Shaping a minibinder against probable N-acetyltransferase 14

This site on probable N-acetyltransferase 14 from Thermotogae posed a problem of mixed chemistry. Tyrosine and tryptophan rings lay among acidic, basic and aliphatic side chains, so a binder had to cover nonpolar surface while accommodating the charges and hydrogen-bonding groups beside it.

Target sequence: MILKKVNHKELEDRIVTFEYESNYYYDIEVRKETDGWKISLKLKRFKEPFRKVHMEKLIDYYKKDTLIYVAEVDGKEAGIIQFGGIWDGSVRIWDIYVWKEFKRMGIGTALMRKAEEIASSWGARRLVLETQTSNYVAIKFYESCGFQLCGFDLSSYSNTDVEKHEVRLEMEKKLR

Starting minibinder, 77 residues: GSEELLRVVEASDYDDELKREIRADIARFSPDELRDFLAEFRGRAAAAGISPDPGNRRLQQLLVYLLARVFHPHPGQ

The predicted pose of the binder on its target:
């Protein structure tokens, strides 16, 4: 496995199609109580496996000041990570993908370690990323990399995010 | 309204193509959405001690971050 830094111009028109399936989601509940709020995320099982397909432009105006690394195995692209500093002193992981044929080969871990190494060298205070309550496999992967839940938004995508079990989560790994 | 956001875009060192894309996203707001977005933009800038000067890099970074949060969510990650 080789990690290569890739120039933005090489990827200018690149659109990535990412898909996942999950049997599980985290069911989030937020309740107002007399002396505060109770927030819970409970593991639940989908009645049928949930499948998501998403298309993402790698190059866009909000990803201008980023680095992109590609993992290669036997001359084939196996995965991509894109990350960069944002306004609050964090490094945001904007994109991390491992292609289906290359899963369970430690590629995601290697890509994330590269981003962490560089973010630390920049003096970033944390890594931070977006995921969703429906993407159980991704959440477990980020936890294995040392990330923890730091935020959520019950209606970031639509007014029915909770009912759809697709609630935006923010996860972080503090570096200082 | 939108003139405040546009001044921040024009003061940036983004190239013309990227500025057109940013302006296009700003133009997608309804009046109510723009009011709510401006309130959040100003509120976060103030809380972080970021100067309202359109040439301020952190202000510009905050703007594009919040626009991405609204118009470019990443639901497959």
């Amino acid at each position: 496995m080789i990690l290569k830094k890739v120039n933005h111009k090489e990827l200018e028109d690149r659109i990535v199609t990412f898909e996942y399936e999950s049997n599980y989601y985290y069911d989030i509940e937020v309740r107002k109580e007399t002396d505060g709020w109770k927030i819970s995320l409970k593991l639940k099982r989908f009645k049928e496996p949930f499948r998501k397909v998403h298309m993402e432009k790698l190059i866009d105006y909000y990803k201008k000041d980023t680095l992109i690394y590609v993992a290669e195995v036997d001359g084939k692209e196996a995965g991509i990570i894109q990350f960069g500093g944002i306004w609050d002193g964090s490094v945001r992981i904007w994109d991390i993908y491992v292609w289906k044929e290359f899963k369970r080969m430690g590629i995601g871990t290697a890509l994330m370690r590269k981003a962490e190494e560089i973010a630390s060298s920049w003096g970033a205070r944390r890594l931070v990323l977006e995921t969703q309550t429906s993407n159980y496999v991704a959440i477990k992967f980020y936890e294995s990399c040392g990330f923890q839940l730091c935020g959520f938004d019950l209606s970031s995508y639509s007014n029915t995010d909770v009912e759809k079990h697709e609630v935006r989560l923010e996860m972080e790994k503090k570096l200082r | 309204g939108s003139e405040e956001l546009l001044r921040v875009v024009e003061a940036s060192d983004y190239d013309d193509e990227l500025k057109r894309e940013i302006r296009a996203d700003i133009a997608r707001f309804s009046p109510d959405e723009l009011r709510d977005f401006l309130a959040e933009f100003r509120g976060r800038a103030a809380a972080a001690g970021i100067s309202p000067d359109p040439g301020n890099r952190r202000l510009q970074q905050l703007l594009v971050y919040l626009l991405a949060r609204v118009f470019h969510p990443h639901p497959g990650q």

All structures and effects on binding described here were computed, not measured. In the starting model, the binder's second and fourth helices met target Y61, its third and fourth met target W87, and its C-terminal tail ran along the target's strands. Each new design was made from the best design so far and compared with it.

1. The first design combined R69Y/Q77F. Binder R69, in helix 4, formed a salt bridge with target D153 but lay against the positive target R168, while the terminal Q77 hydrogen-bonded to the backbone of target I93 and I96. After these mutations, the binder was predicted to hold the target more tightly than the starting design did. Y69 hydrogen-bonded to target D153 and rested against R168, and F77 settled among target I96, V98, A138, F141 and Y142. Relief of repulsion and filling of a hydrophobic pocket were both plausible causes, though neither was tested alone. Both mutations were carried forward.

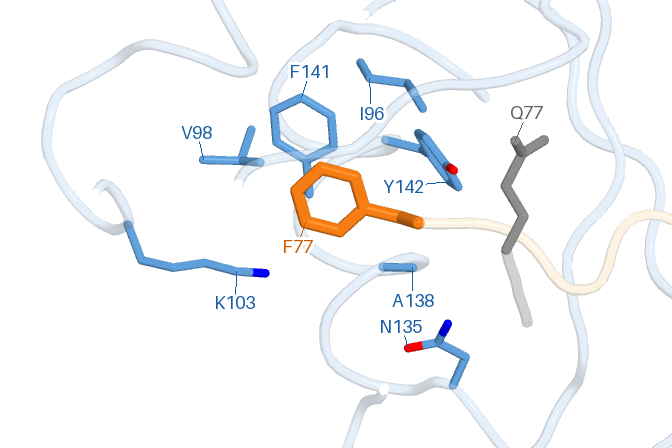
Q77F, with the old side chain in gray, the new one in orange, and target residues including I96, V98, A138, F141 and Y142 in blue. Dashes in these pictures mark polar contacts in a single prediction; the discussion ignores those that don't recur across predictions.

2. R58Y replaced a helix 4 arginine that hydrogen-bonded to the backbone of target W87. In the prediction, this variant seemed to bind far less strongly than the best design so far. The tyrosine only grazed W87, which suggested that a rigid ring could not reproduce the reach and hydrogen bonding of arginine.

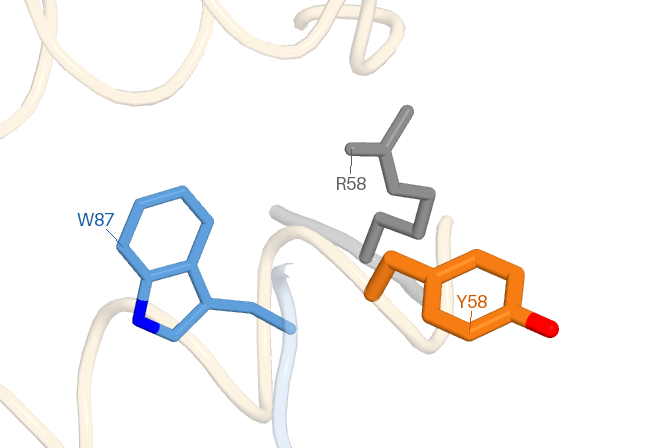
R58Y beside target W87.

3. I50W enlarged a binder loop residue that rested against target W87. The mutation was predicted to disfavor binding strongly. W50 still touched that tryptophan, but the hydrogen bond from binder R58 to its backbone disappeared. The larger ring may have disturbed the same interaction that R58Y had removed directly.

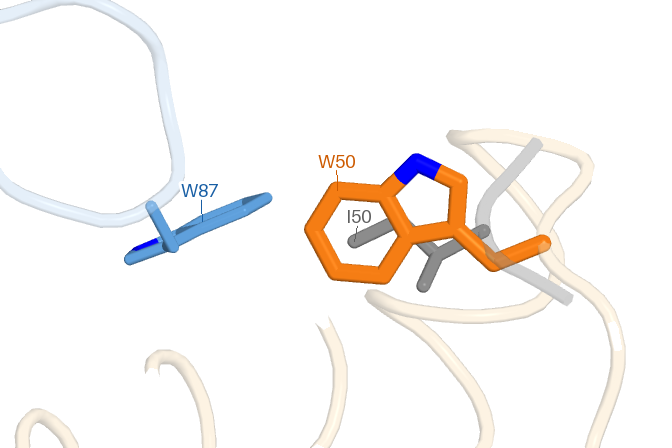
I50W beside target W87.

4. H74D changed a tail histidine that hydrogen-bonded to target E56, Y62 and the backbone of W94. With aspartate in its place, predicted affinity fell. D74 made backbone hydrogen bonds to target E130 and Q132, but its carboxylate sat near target E56 and D95. Trading side-chain hydrogen bonds for repulsion between acids probably explained the loss.

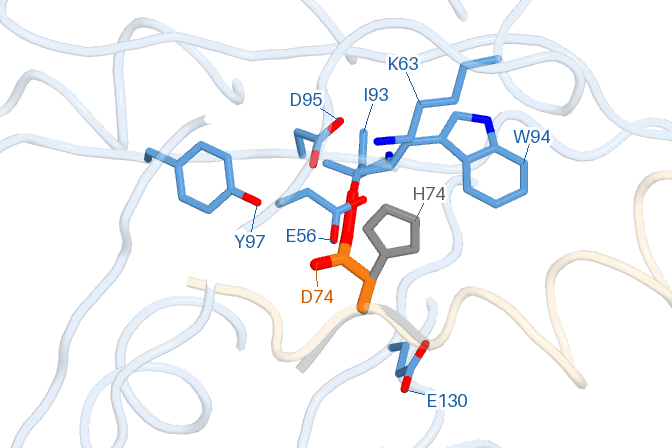
H74D among target E56, K63, W94, D95 and E130.

5. D25V/H72L altered a helix 2 aspartate that hydrogen-bonded to target Y61 and a tail histidine that lay against target Y62. When we introduced the pair, what we saw was much looser predicted binding. The binder could not be placed reliably, so no new contacts could be read. Valine could not have kept the aspartate's hydrogen bond, but either mutation might have been responsible.

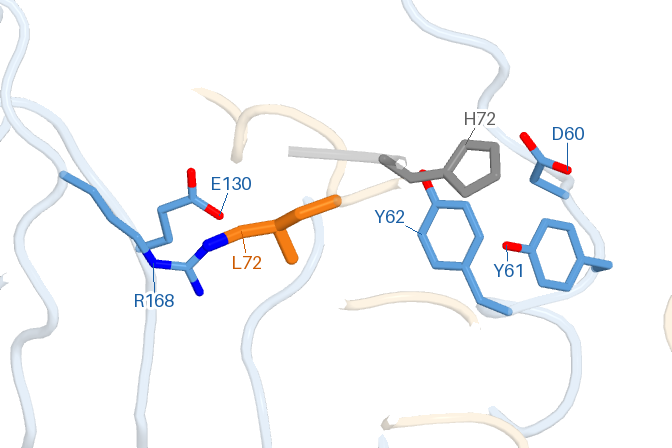
H72L with target D60, Y61, Y62, E130 and R168.

6. P73R/H74D changed the tail proline touching target Y157, together with the histidine bonded to target E56 and Y62. In our computational screen, the pair was predicted to weaken binding greatly. R73 still met Y157, while D74 lay against another acid, target E130. The drop exceeded that for H74D alone, so losing proline's rigidity may have added to the cost of a misplaced charge.

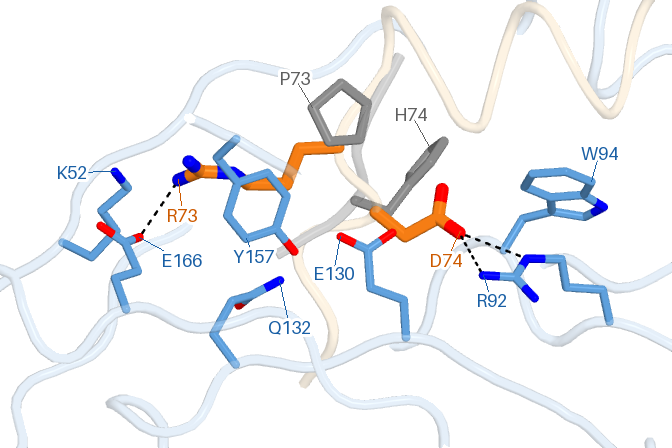
P73R/H74D with target residues including W94, E130, Q132 and Y157.

7. Y69F/H72F removed the binder hydroxyl that bonded to target D153 and replaced the histidine beside target Y62. After this change, the binder was expected to hold on far more loosely than the best design so far. Its position on the target became uncertain. Both mutations kept a ring while removing polar atoms, hinting that those atoms mattered at one or both positions.

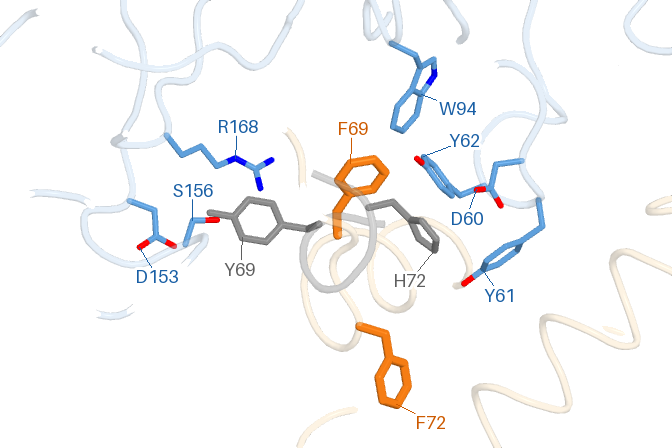
Y69F/H72F with target residues including Y61, Y62, D153 and R168.

8. E21K/P75R replaced a helix 2 glutamate near the negative target D60 and a tail proline touching target F18 and H54. The modelled variant seemed to bind about as strongly as the best design so far and was not kept. K21 touched target Y61 but approached K57, and R75 met target H54 and Q132 but approached K52. Each new positive charge thus had a positive neighbor, which may have offset any gains.

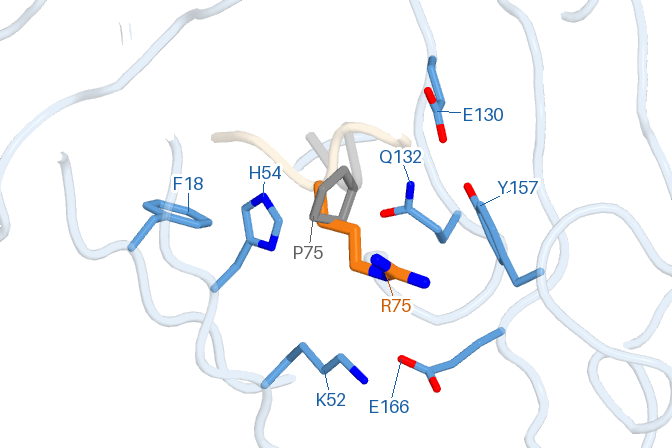
P75R with target residues including F18, K52, H54 and Q132.

9. L67E put an acid in place of a helix 4 leucine that leaned on target Y61. It was computed to disfavor binding heavily. No dependable arrangement of the complex emerged, so the reason remained an inference: glutamate is costly to withdraw from water and would be a poor substitute for leucine against an aromatic ring.

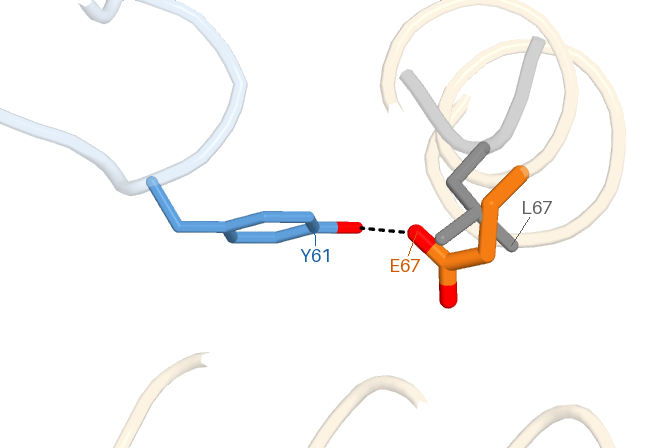
L67E beside target Y61.

10. A68W enlarged a helix 4 alanine tucked against target Y62 and W94. With tryptophan there, predicted affinity fell. W68 kept both neighbors and reached target R92, but binder H74 lost its hydrogen bond to target Y62 and its packing against Y62 and W94. The added bulk apparently made its new contact at the histidine's expense.

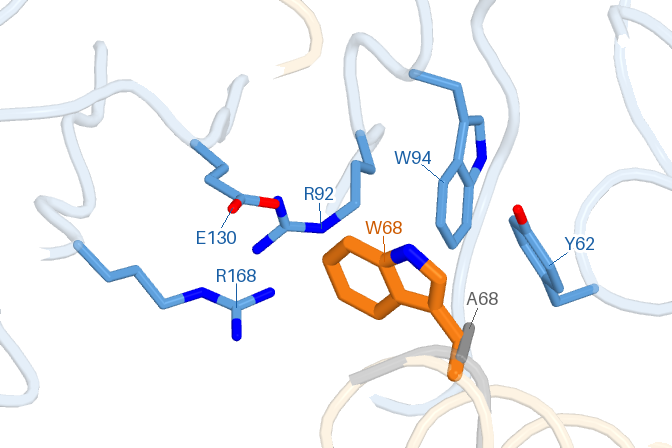
A68W among target Y62, R92, W94, E130 and R168.

11. E21V removed the binder's negative charge near target D60. On introducing it, we saw much looser binding in the prediction. V21 touched target Y61, but binder L67 lost contact with that ring, A68 parted from target W94, and H74 lost its bond to target E56. Valine branches at its beta carbon and suits helices poorly, so it may have shifted helix 2 and the surrounding interface.

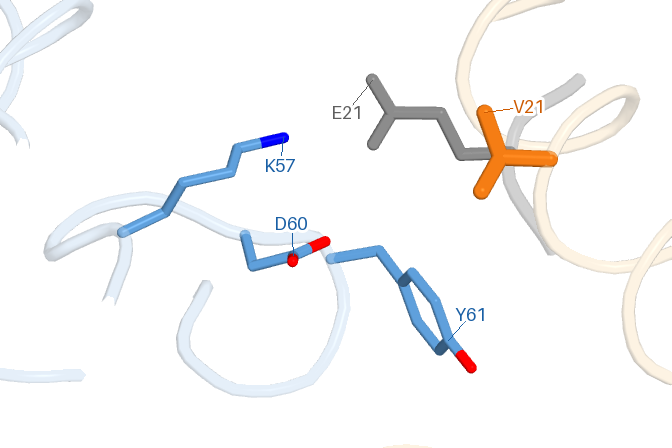
E21V with target K57, D60 and Y61.

12. Y69N shortened the binder residue that bonded to target D153 and lay along target R168. The screen predicted that this would weaken binding sharply, and it gave no trustworthy placement for the binder. Polarity alone appeared insufficient here, perhaps because asparagine lacked both the reach of tyrosine and its flat face for meeting an arginine.

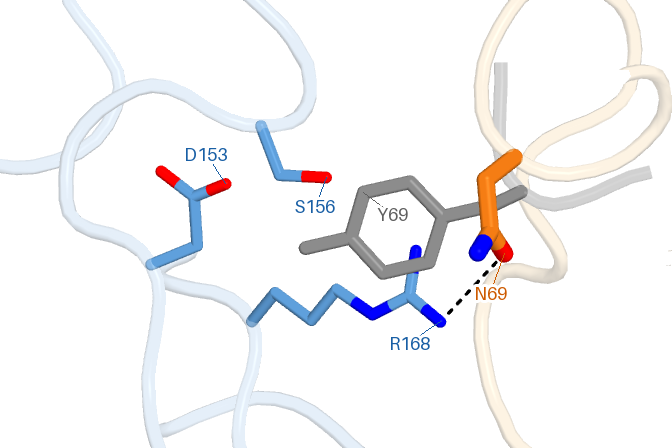
Y69N with target D153, S156 and R168.

13. L67W exchanged the binder leucine against target Y61 for a much larger hydrophobic residue. Afterward, the binder was predicted to grip far more loosely than the best design so far. The modelled complex was too uncertain to supply contacts. Taken with L67E, the result suggested that this position needed moderate size as well as nonpolar character.

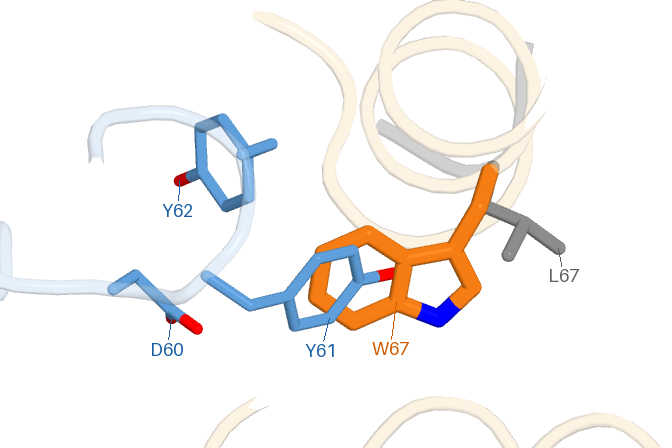
L67W, laid onto the earlier design's pose, with target D60, Y61 and Y62.

14. E21I placed isoleucine at the helix 2 position near target D60. By the calculation, this variant seemed to bind much less strongly than the best design so far. I21 met target Y61, while binder H74 switched its hydrogen bonds from target E56 and Y62 to D95 and Y97. The local contacts did not explain so large a loss. Beta branching was a possible cause, since isoleucine shares it with valine, whereas the lysine tolerated in E21K/P75R does not.

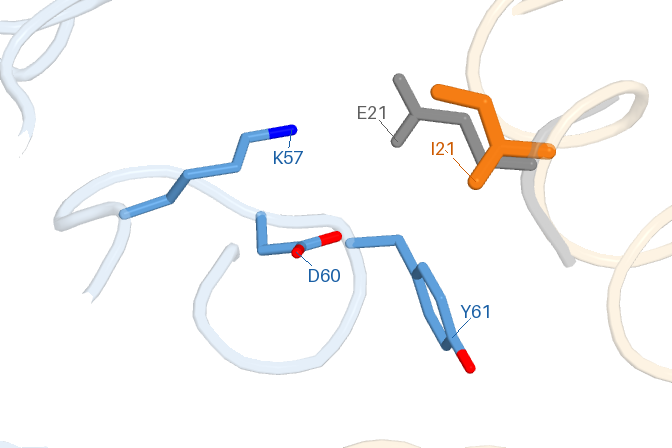
E21I with target K57, D60 and Y61.

15. P75F replaced the tail proline that rested on target F18 and H54. This mutation was predicted to favor binding. F75 lay against target K52, H54 and Q132. Farther along the tail, the backbone of G76 bonded to target N135, and F77 gained a backbone-to-backbone bond with target I96 while losing its packing against Y142. A broad, uncharged ring probably suited the neighborhood of target K52 better than arginine had, and removing proline may have let the tail settle. P75F was carried forward.

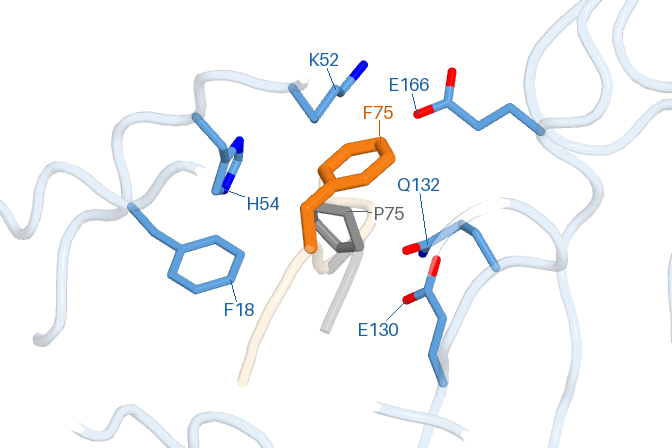
P75F with target residues including F18, K52, H54 and Q132.

16. L18Y changed a helix 2 leucine that touched target Y61. With tyrosine in the binder, predicted affinity rose. Y18 kept that contact and extended to target D60 and K64, while binder E21 also came against target Y61. A ring with a polar tip likely suited this patch, where an aromatic residue lay between charges. This became the best design so far.

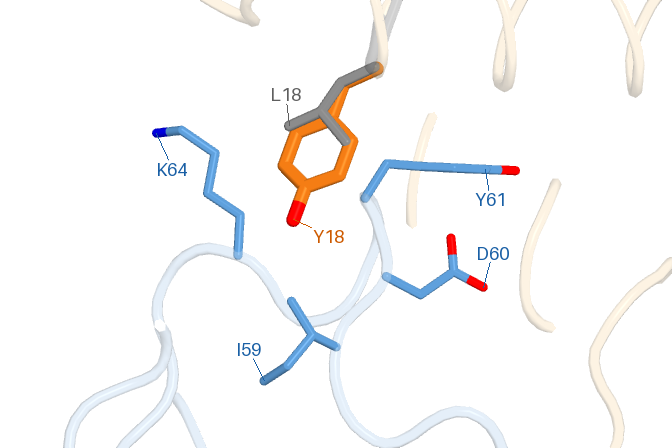
L18Y with target I59, D60, Y61 and K64.

17. V64Y enlarged a helix 4 valine nestled against target Y61 and Y62. When we introduced it, the computed binding was far looser. Binder Y64 touched the same rings, and binder Y14 gained a bond to the backbone of target Y61. However, binder E21, I50 and Y65 lost their packing against target Y61, W87 and W94, respectively. The larger side chain may have acted as a wedge between closely fitted surfaces.

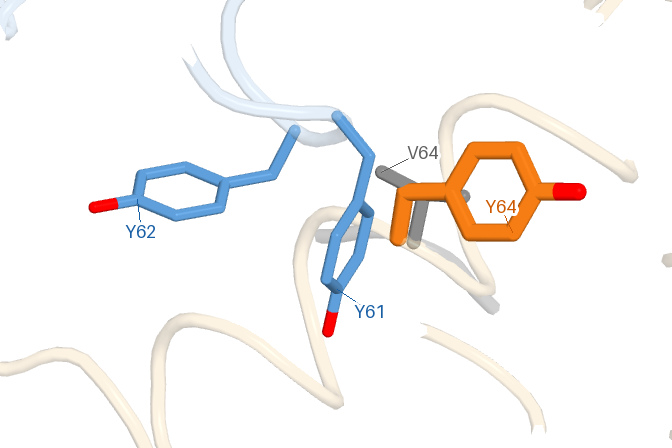
V64Y beside target Y61 and Y62.

18. Y14W replaced a binder loop tyrosine lying against target K64. In the screen, it was predicted to weaken binding. W14 retained that contact, touched target Y61 and hydrogen-bonded to its backbone. These contacts did not account for the decline, a reminder that added interactions need not improve the interface as a whole.

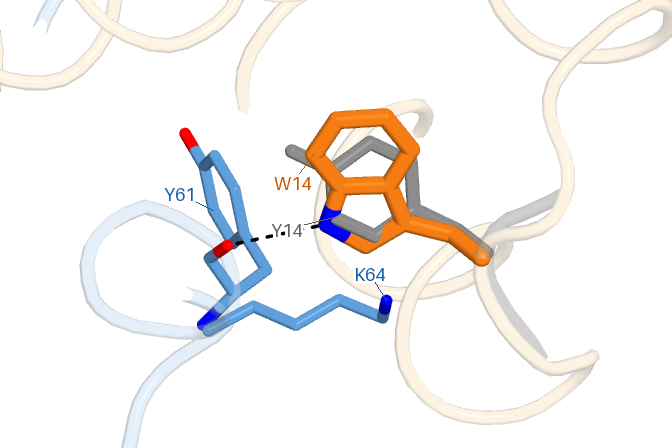
Y14W beside target Y61 and K64.

The best design overall was design 16, carrying L18Y/R69Y/P75F/Q77F. It was predicted to bind far better than the starting design, and its interface was modelled with confidence.

Final sequence: GSEELLRVVEASDYDDEYKREIRADIARFSPDELRDFLAEFRGRAAAAGISPDPGNRRLQQLLVYLLAYVFHPHFGF

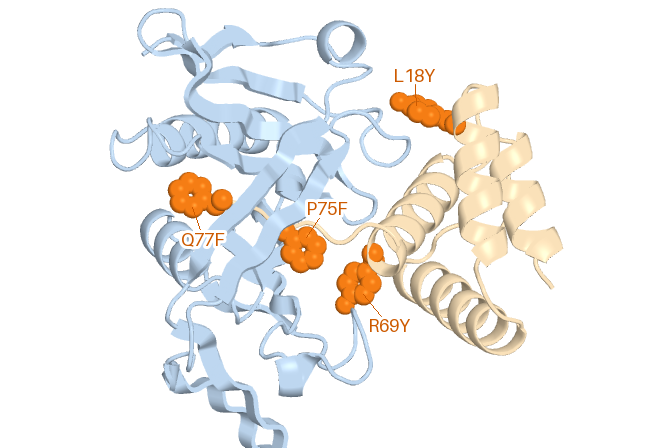
The whole final complex, with the target in pale blue, the binder in pale orange, and the side chains of L18Y/R69Y/P75F/Q77F as orange spheres.

Around target Y61 and Y62, the predictions favored a tyrosine at binder position 18 and compact nonpolar residues on helix 4, namely V64, L67 and A68. At target W87, they favored binder R58 for its hydrogen bond to the backbone, with I50 alongside. Between target D153 and R168, tyrosine at binder position 69 offered both a hydrogen bond and an uncharged ring. In the binder's tail, the preferred arrangement was H74 bonding to target E56 and Y62, phenylalanine at 75 against target K52, H54 and Q132, and phenylalanine at 77 in the hydrophobic pocket. The gain from positions 69 and 77 was seen only as a pair.

The predictions argued against large rings at binder positions 50, 64, 67 and 68, tryptophan at 14, acids at 67 and 74, beta-branched residues at 21, and a short polar residue at 69. They also disfavored the paired losses of polar groups at 25 and 72 or at 69 and 72. Overall, they favored added aromatic surface where it left the neighboring packing and hydrogen bonds largely intact.